The target was a DNA-binding protein, or possibly one domain of it: MIDAKQAACALRLPLYWFGDPKMRAKHRIPHYLLGGLVRFRMNELSTWAANSSAAGDSDAEPQESEGASHDGL

The starting antibody Fv, with its heavy (HC) and light (LC) chains each numbered sequentially, was: VH: EVKLEESGAELVRPGASVTLSCAASGYTFTSYAIHWVKQPPVGGLEWIGTLFPNVDITAYNQNFKGRATLTADKSSSTAYMELRSLTSEDSAVYYCTRDKDDYDSDGDYYGMEYWGQGTSVTVSS VL: DIQMTQSPSSLSASLGGKVTITCQSSQDVHKYLGWYQHKPGKGPRLLIHYADKLQPDIPSRFSGSGSGRDYSFSISNLEPEDTATYYCLQEASPYYTFGAGTKLELK

This is the structural model for those sequences.
């Protein structure tokens, strides 16, 4: 498992996405809370990154989000 | 006690390479990132790059990308920075540093808390 | 890259006085900003993390504040040992950026 700094560096994304519980909830970032520490699995983050652009935002985007709306990777 | 012991001073010629070491003790080496920071004789601190020893993930300042390489030896708990194609502008003190302890899930305790004593590099013609 | 504009570049101040140093980032750094003290011949020292959280063993006369793109650092009741160069550092990005530094001298 990796921490928020490692996740941000690996994905080239802002640290506060992984460190802030509100941002983790907003972006539906898979994570684990272990004794008050946040941890991530790299394989789950990779899948999340690939799927998040296809899903668009928190609402489902049926047509435009398939294959064309990939960003943030 | 967390300690970062850096290698000794270097006197090198322009165009050469140098490898600096940072021997860590007093904590689990693979649990924390190591950062490298430059202090030129004139001007301010400059971040060079970051290595996460447990996963071999690196990030580099664009000003050093292609000239700096960060590595680690887990068995000796030692981080290394190779800096290539040296010029007089690379004459500086170079620090290794470790993040502060990770105390909560909110991530509000980031900072470079533990610092080595610095390695002086002099590039002379 | 996130650029950090630190002001002023230098200060001269009297013992017992107060100084304030500012950093402005080119984008919101979400309080992922630390303040560091650097004295010649020594490694830098972390004073404040997460914009306003004082490190253990740092006197309460040091303080930080701010949010978004605008951050401030203050030293009250200045003492001779406060002569140093001070830096902000943003850690909101995987590509970290120091401010240019503020050299503080006491009279």
């Amino acid at each position: 498992m990796i921490d928020a700094k490692q996740a941000a560096c690996a994905l080239r994304l802002p640290l506060y996405w992984f460190g802030d519980p509100k941002m983790r909830a907003k972006h539906r970032i898979p994570h684990y809370l272990l004794g008050g520490l946040v941890r991530f699995r790299m394989n789950e983050l990779s899948t999340w990154a690939a799927n998040s652009s296809a899903a668009g935002d928190s609402d489902a985007e049926p047509q435009e989000s398939e294959g064309a709306s990939h960003d943030g990777l | 006690e967390v300690k970062l012991e850096e290698s000794g001073a270097e006197l090198v010629r322009p165009g050469a390479s140098v490898t600096l070491s940072c021997a860590a003790s007093g904590y689990t080496f693979t649990s924390y990132a190591i950062h490298w920071v430059k202090q030129p004789p004139v001007g301010g601190l400059e971040w060079i790059g970051t290595l996460f020893p447990n996963v071999d993930i690196t990030a580099y300042n664009q000003n050093f990308k292609g000239r700096a390489t960060l590595t680690a030896d887990k068995s000796s708990s030692t981080a290394y920075m190779e800096l290539r194609s040296l010029t007089s502008e690379d004459s500086a003190v170079y620090y290794c540093t470790r993040d502060k302890d990770d105390y909560d899930s909110d991530g509000d305790y980031y900072g470079m808390e533990y610092w080595g004593q610095g390695t002086s590099v002099t590039v002379s013609s | 890259d996130i650029q950090m504009t630190q002001s002023p570049s230098s200060l001269s101040a009297s013992l017992g006085g107060k100084v304030t140093i500012t950093c402005q980032s080119s984008q919101d750094v979400h309080k992922y900003l630390g303040w560091y003290q650097h004295k010649p011949g020594k490694g830098p020292r972390l004073l404040i993390h997460y914009a306003d959280k004082l490190q253990p063993d740092i006197p309460s006369r040091f303080s930080g504040s701010g949010s978004g793109r605008d951050y401030s650092f203050s030293i009250s009741n200045l003492e001779p040992e406060d002569t140093a160069t001070y830096y902000c550092l943003q850690e909101a990005s995987p590509y970290y950026t120091f401010g240019a530094g503020t050299k503080l001298e006491l009279k």

All structures and binding outcomes here were predicted, and none rests on an affinity measurement.

The first step, tryptophan in place of HC Phe52 and leucine in place of HC Tyr103, was predicted to be damaging. Phe52, in CDR-H2, had rested against the target's Lys5, Gln6 and Cys9, while Tyr103, in CDR-H3, only grazed target Leu37. The larger indole may have crowded the helix, but the variant had no reliable pose to show this. The starting design remained the current lead.

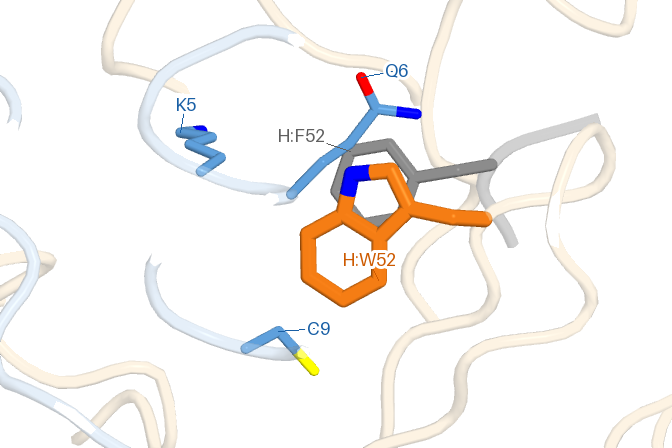
Tryptophan (orange) in place of HC Phe52 (gray), beside target Lys5, Gln6 and Cys9 (blue). Dashes in these pictures mark polar contacts in a single prediction; the text goes by what most predictions agree on, which may be fewer bonds.

Next came glutamate in place of HC Ala59, tyrosine in place of HC Asp99, serine in place of HC Asp106 and aspartate in place of LC Tyr95, together predicted to be damaging. Asp99 had formed a salt bridge with target Lys5, which tyrosine cannot do, and Tyr95 had hydrogen-bonded to target Arg12. The other two positions had made only slight contact. The new complex could not be placed with confidence, and the set was dropped.

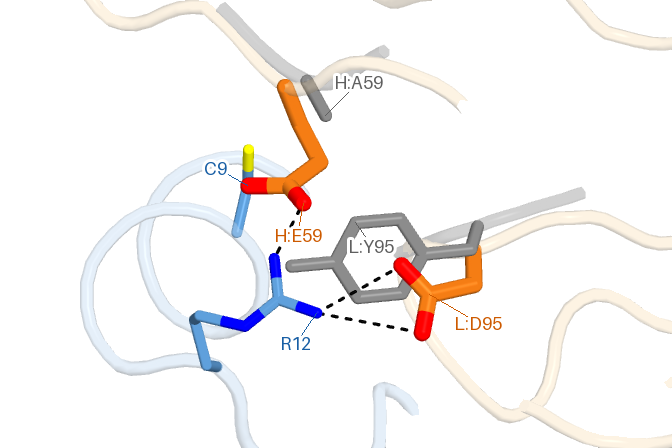
Glutamate in place of HC Ala59 and aspartate in place of LC Tyr95, near target Cys9 and Arg12.

Glutamate in place of HC Phe52, methionine in place of HC Ser105, serine in place of LC Tyr32 and tryptophan in place of LC Glu91 were likewise predicted to be damaging. On the target, Ser105 had hydrogen-bonded to Arg24 and Gly36, Tyr32 had covered Leu15 and Tyr16, and Glu91 had paired with Lys5. Removing two aromatic rings, a hydroxyl and a charge offered several possible causes, and no dependable structure emerged to separate them.

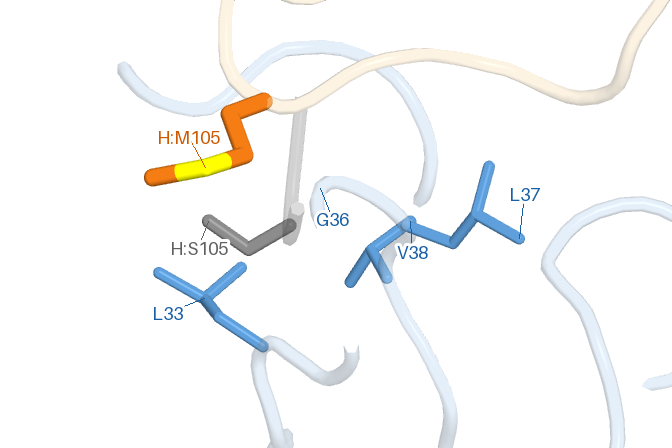
Methionine in place of HC Ser105, near target Leu33, Gly36, Leu37 and Val38.

The fourth step put histidine in place of HC Tyr103, methionine in place of LC Tyr32, valine in place of LC Ala92 and lysine in place of LC Pro94; it was predicted to be damaging. In CDR-L3, Ala92 had made a backbone hydrogen bond with target Leu15, and Pro94 had lain against target Cys9 and Leu13. Losing the rigid proline might have loosened this loop, although the pose was too uncertain to tell.

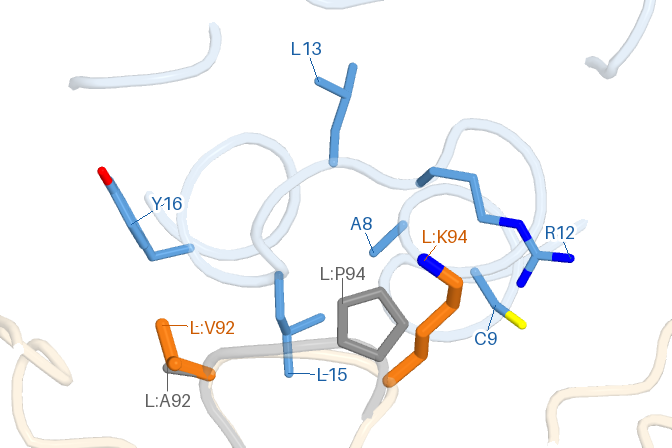
Lysine in place of LC Pro94 and valine in place of LC Ala92, overlaid on the earlier pose near target Cys9, Arg12, Leu13 and Leu15.

Leucine in place of HC Asn54, with arginine in place of LC His30, was also predicted to be damaging. Leucine's side chain could not reproduce the hydrogen bond from Asn54 to target Gln6, and a flexible arginine replaced the ring that had leaned on target Tyr16. Neither effect could be checked without a trustworthy pose, and the current lead was unchanged.

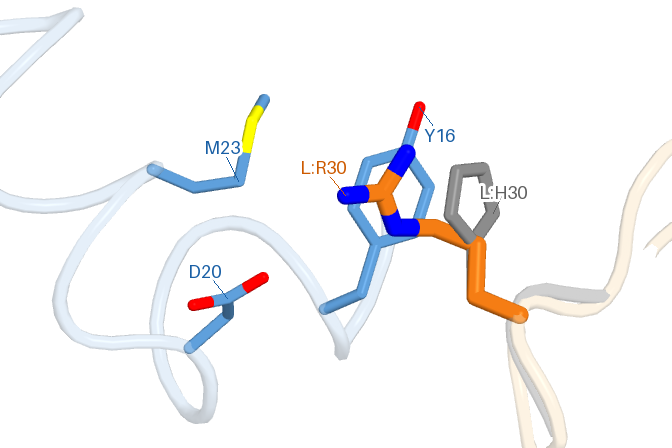
Arginine in place of LC His30, overlaid on the earlier pose near target Tyr16, Asp20 and Met23.

Leucine in place of LC Tyr32 and phenylalanine in place of LC Tyr95 were predicted to be tolerated, with essentially no change. In a shifted pose, Leu32 kept contact with target Leu15 but lost Tyr16, and Phe95 packed against target Arg12 instead of hydrogen-bonding to it. Nonpolar contact apparently sufficed at these sites, but the pair brought no gain and was not kept.

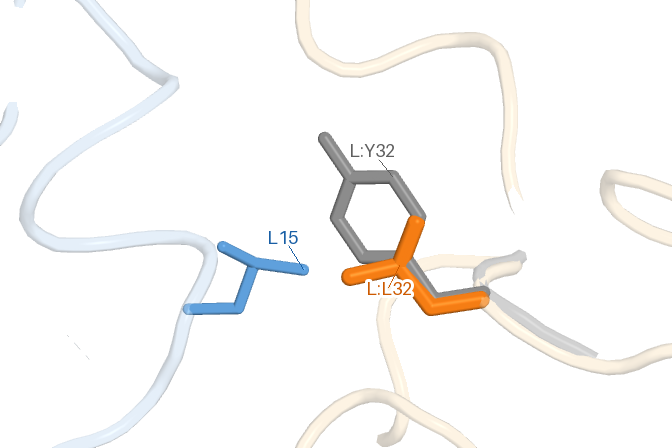
Leucine in place of LC Tyr32, near target Leu15, with the old binder overlaid on the new pose.

The seventh step, threonine in place of HC Ala59 and histidine in place of LC Tyr32, was predicted to be advantageous. The local contacts did not explain why: Thr59 merely brushed target Cys9, and His32 retained only target Tyr16. The binder shifted, however, bringing HC Val55 against target Gln6 and HC Tyr103 against target Ala4 and Gly19, while LC Glu91 and HC Tyr110 loosened their hold on target Lys5. This variant became the current lead.

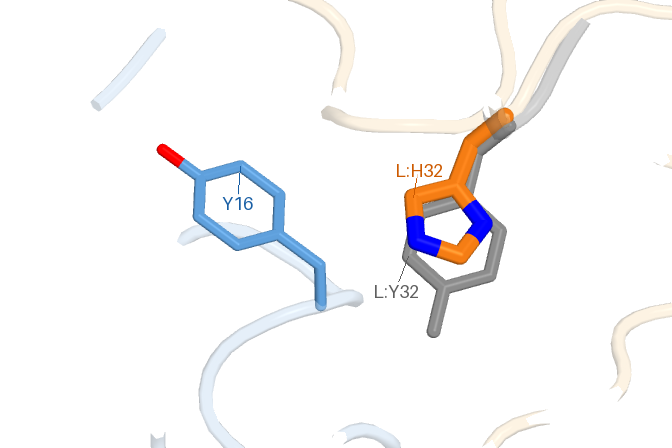
Histidine in place of LC Tyr32, near target Tyr16, with the old binder overlaid on the new pose.

On that background, serine in place of HC Asp102 and arginine in place of LC His30 were predicted to be severely damaging. Asp102 had formed a salt bridge with target Arg39, despite lying near the like-charged target Asp3; serine only skimmed target Leu37. Since Arg30 still packed on target Tyr16, the lost ion pair seemed the likelier cause, though the recently gained HC Val55 contact and some HC Tyr103 packing also disappeared.

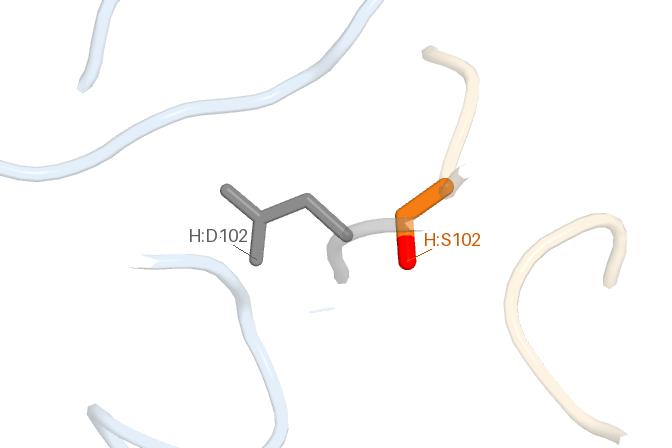
Serine in place of HC Asp102, with the old binder overlaid on the new pose and no target residue close enough to draw.

Leucine in place of LC Asp28, together with valine in place of LC Glu91, was predicted to be damaging. Both positions had been marginal in the current lead, near target Tyr16 and Leu15 respectively, and both stayed so, with Leu28 also grazing target Glu61. LC Tyr95 even gained packing against target Arg12. The contacts left this decline unexplained.

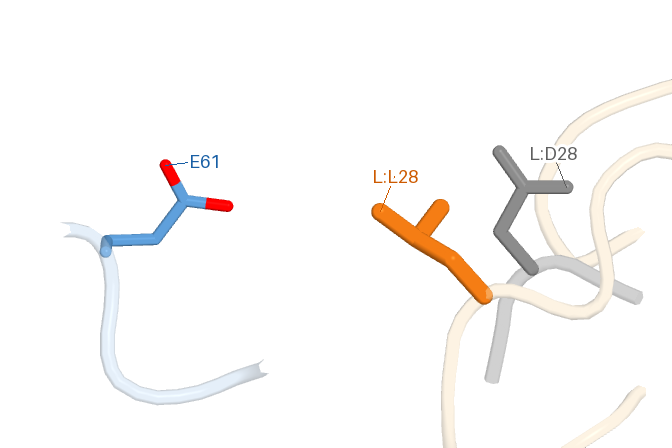
Leucine in place of LC Asp28, near target Glu61.

Tyrosine in place of both HC Asp99 and HC Asp102 was predicted to be highly damaging. These CDR-H3 carboxylates had paired with target Lys5 and Arg39, respectively. No credible pose was obtained, but exchanging two salt bridges for bulky neutral rings plausibly cost both charge complementarity and fit.

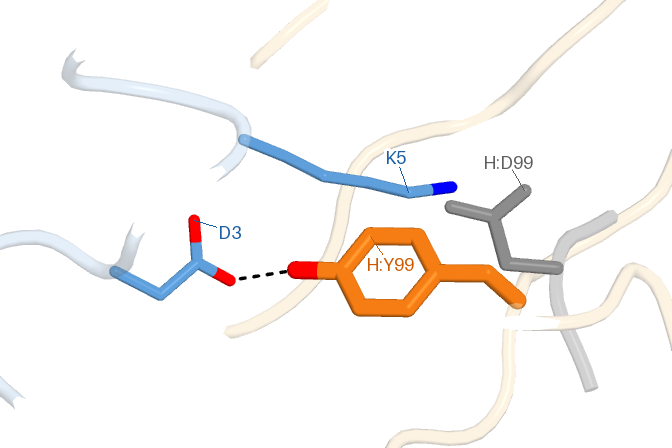
Tyrosine in place of HC Asp99, near target Asp3 and Lys5.

Glutamine in place of HC Ile57 and tryptophan in place of LC His30 were predicted to be severely damaging as well. Ile57 had supplied a branched nonpolar surface to target Gln6 and Cys9, a role that a polar amide may fill poorly. Tryptophan might also have been too large beside target Tyr16. The arrangement of the complex was unresolved, so both explanations remained tentative.

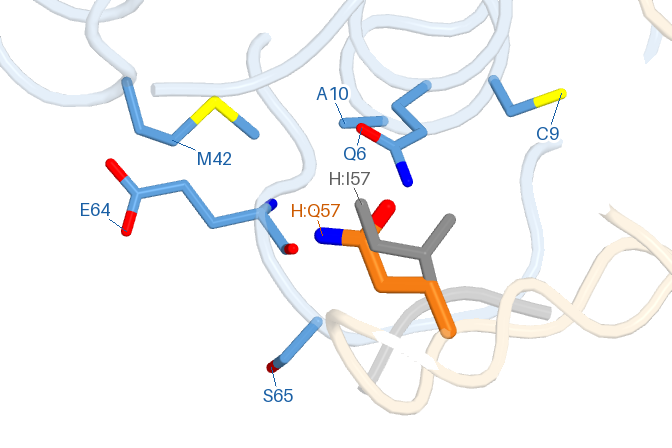
Glutamine in place of HC Ile57, overlaid on the earlier pose near target Gln6, Cys9, Ala10 and Met42.

The twelfth step combined glycine in place of HC Lys100, asparagine in place of HC Asp108, glycine in place of HC Tyr110 and tyrosine in place of LC His32, and was predicted to be advantageous. The restored Tyr32 again spanned target Leu15 and Tyr16. Gly110 made a backbone hydrogen bond to target Lys5, which the tyrosine had scarcely reached, whereas positions 100 and 108 had no steady contact before or after. HC Thr59 settled against target Cys9 and HC Ser105 against target Leu37 and Val38, at the expense of packing by HC Val55 and Tyr103. The glycines may have let CDR-H3 reseat itself, though no replacement was isolated. All four entered the current lead.

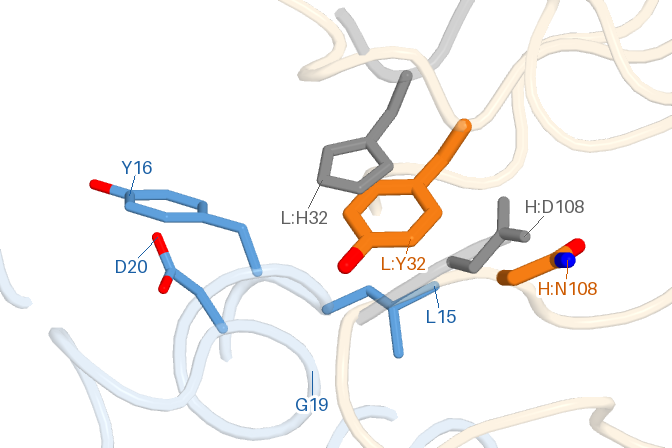
Tyrosine in place of LC His32 and asparagine in place of HC Asp108, near target Leu15, Tyr16, Gly19 and Asp20.

Tyrosine in place of HC Asp106, with leucine in place of LC Glu91, was predicted to be advantageous, and both were carried forward. Tyr106 preserved the contact with target Pro21, and an aromatic face generally suits a proline ring better than a carboxylate does. Leu91 only grazed target Leu15, giving up the salt bridge to target Lys5 that Glu91 had regained. HC Asp99 lost its bridge too, but Lys5 now hydrogen-bonded to the HC Gly100 backbone and packed against HC Tyr109, while HC Thr59 reached target Arg12. These contacts may have compensated for the lost ion pairs.

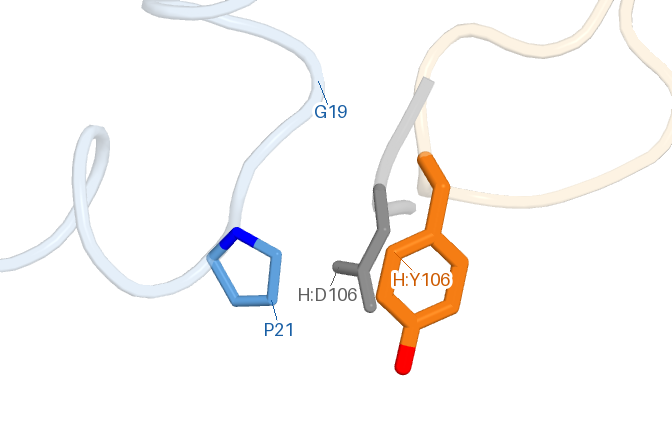
Tyrosine in place of HC Asp106, near target Gly19 and Pro21.

Asparagine in place of HC Asp56 and phenylalanine in place of HC Asp101 were predicted to be strongly damaging. Position 56 made no steady contact in either form, and Phe101 exchanged a slight touch on target Lys5 for packing on target Leu37. The shifted binder recovered the bridge from HC Asp99 to Lys5 but lost the contact of HC Thr59 with target Arg12. These changes did not readily account for so large a decline.

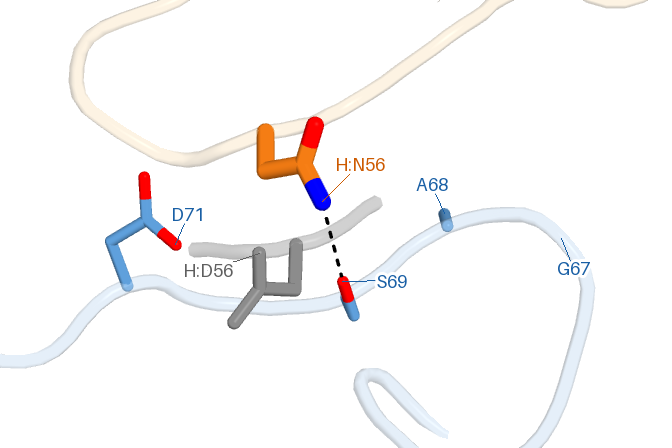
Asparagine in place of HC Asp56, near target Gly67, Ala68, Ser69 and Asp71.

Leucine in place of HC Tyr106 and valine in place of LC Tyr32 were predicted to be markedly damaging. Leu106 only brushed target Gly19 and Pro21, and Val32 hardly reached target Leu15 and Tyr16. HC Thr59, Gly100 and Ser105 also lost contacts. Leucine had earlier been tolerated at LC position 32 in another combination, suggesting that reach mattered there and valine was too short.

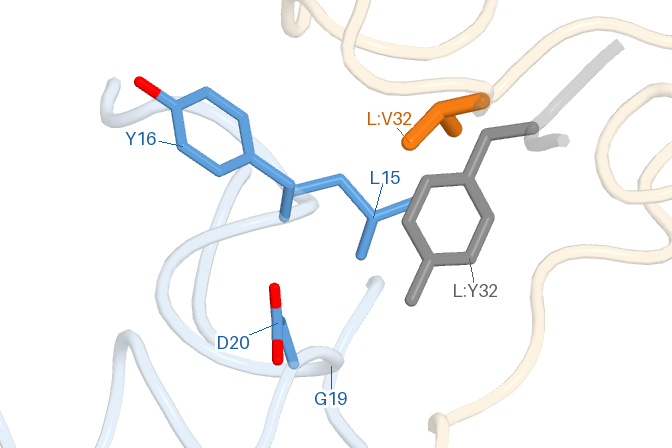
Valine in place of LC Tyr32, near target Leu15, Tyr16, Gly19 and Asp20.

Serine in place of both HC Asp102 and HC Tyr103 was predicted to be severely damaging. Position 103 stayed in slight contact with target Leu37, but the bridge from position 102 to target Arg39 vanished, along with contacts made by HC Thr59, Gly100 and Ser105. Every variant lacking Asp102 had fared much worse, which implicated that ion pair, although the residue was never replaced alone.

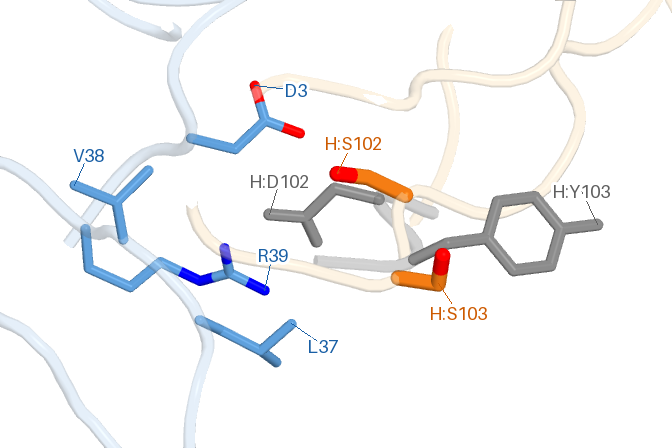
Serine in place of HC Asp102 and HC Tyr103, near target Asp3, Leu37, Val38 and Arg39.

The best design was therefore the product of the thirteenth step, predicted to bind far better than the start and with a confidently modelled interface. It carried the replacements HC Thr59, Gly100, Tyr106, Asn108 and Gly110, and LC Leu91: VH: EVKLEESGAELVRPGASVTLSCAASGYTFTSYAIHWVKQPPVGGLEWIGTLFPNVDITTYNQNFKGRATLTADKSSSTAYMELRSLTSEDSAVYYCTRDGDDYDSYGNYGGMEYWGQGTSVTVSS VL: DIQMTQSPSSLSASLGGKVTITCQSSQDVHKYLGWYQHKPGKGPRLLIHYADKLQPDIPSRFSGSGSGRDYSFSISNLEPEDTATYYCLQLASPYYTFGAGTKLELK

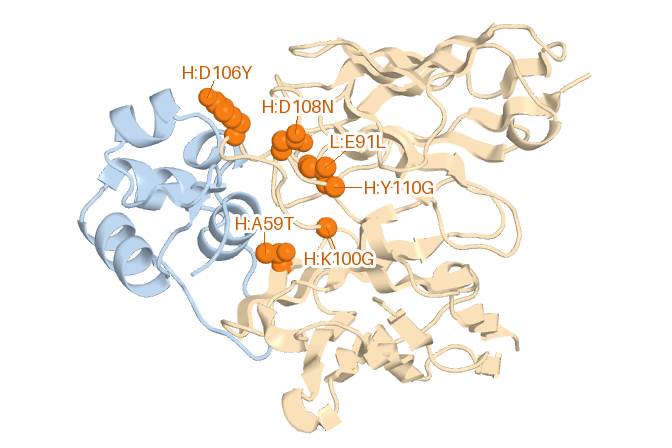
The final complex, with the target in pale blue, the binder in pale orange and side chains differing from the start as orange spheres.

Overall, the predictions favored a carboxylate at HC 102 opposite target Arg39, and a small serine at HC 105, whose backbone bonded to target Arg24 and Gly36 beside Leu37 and Val38. They favored tyrosine at HC 106 against target Pro21, and histidine at LC 30 with tyrosine at LC 32 over the target's Leu15 and Tyr16 patch. LC Ala92 and Pro94 supplied a backbone bond to target Leu15 and packing around target Cys9. In CDR-H2, nonpolar Phe52, Val55 and Ile57 covered target Ile2, Gln6, Met42 and Ala10, with Thr58 and Thr59 meeting target Arg12. Target Lys5 could be accommodated without a salt bridge, through packing by HC Asp99 and Tyr109 and the HC Gly100 backbone.

The predictions disfavored combinations that neutralized HC Asp102, put tyrosine in place of HC Asp99, replaced HC Phe52 or Ile57, enlarged LC His30, or left a short side chain at LC 32. Because replacements were always made in groups, these preferences remained inferences about each position.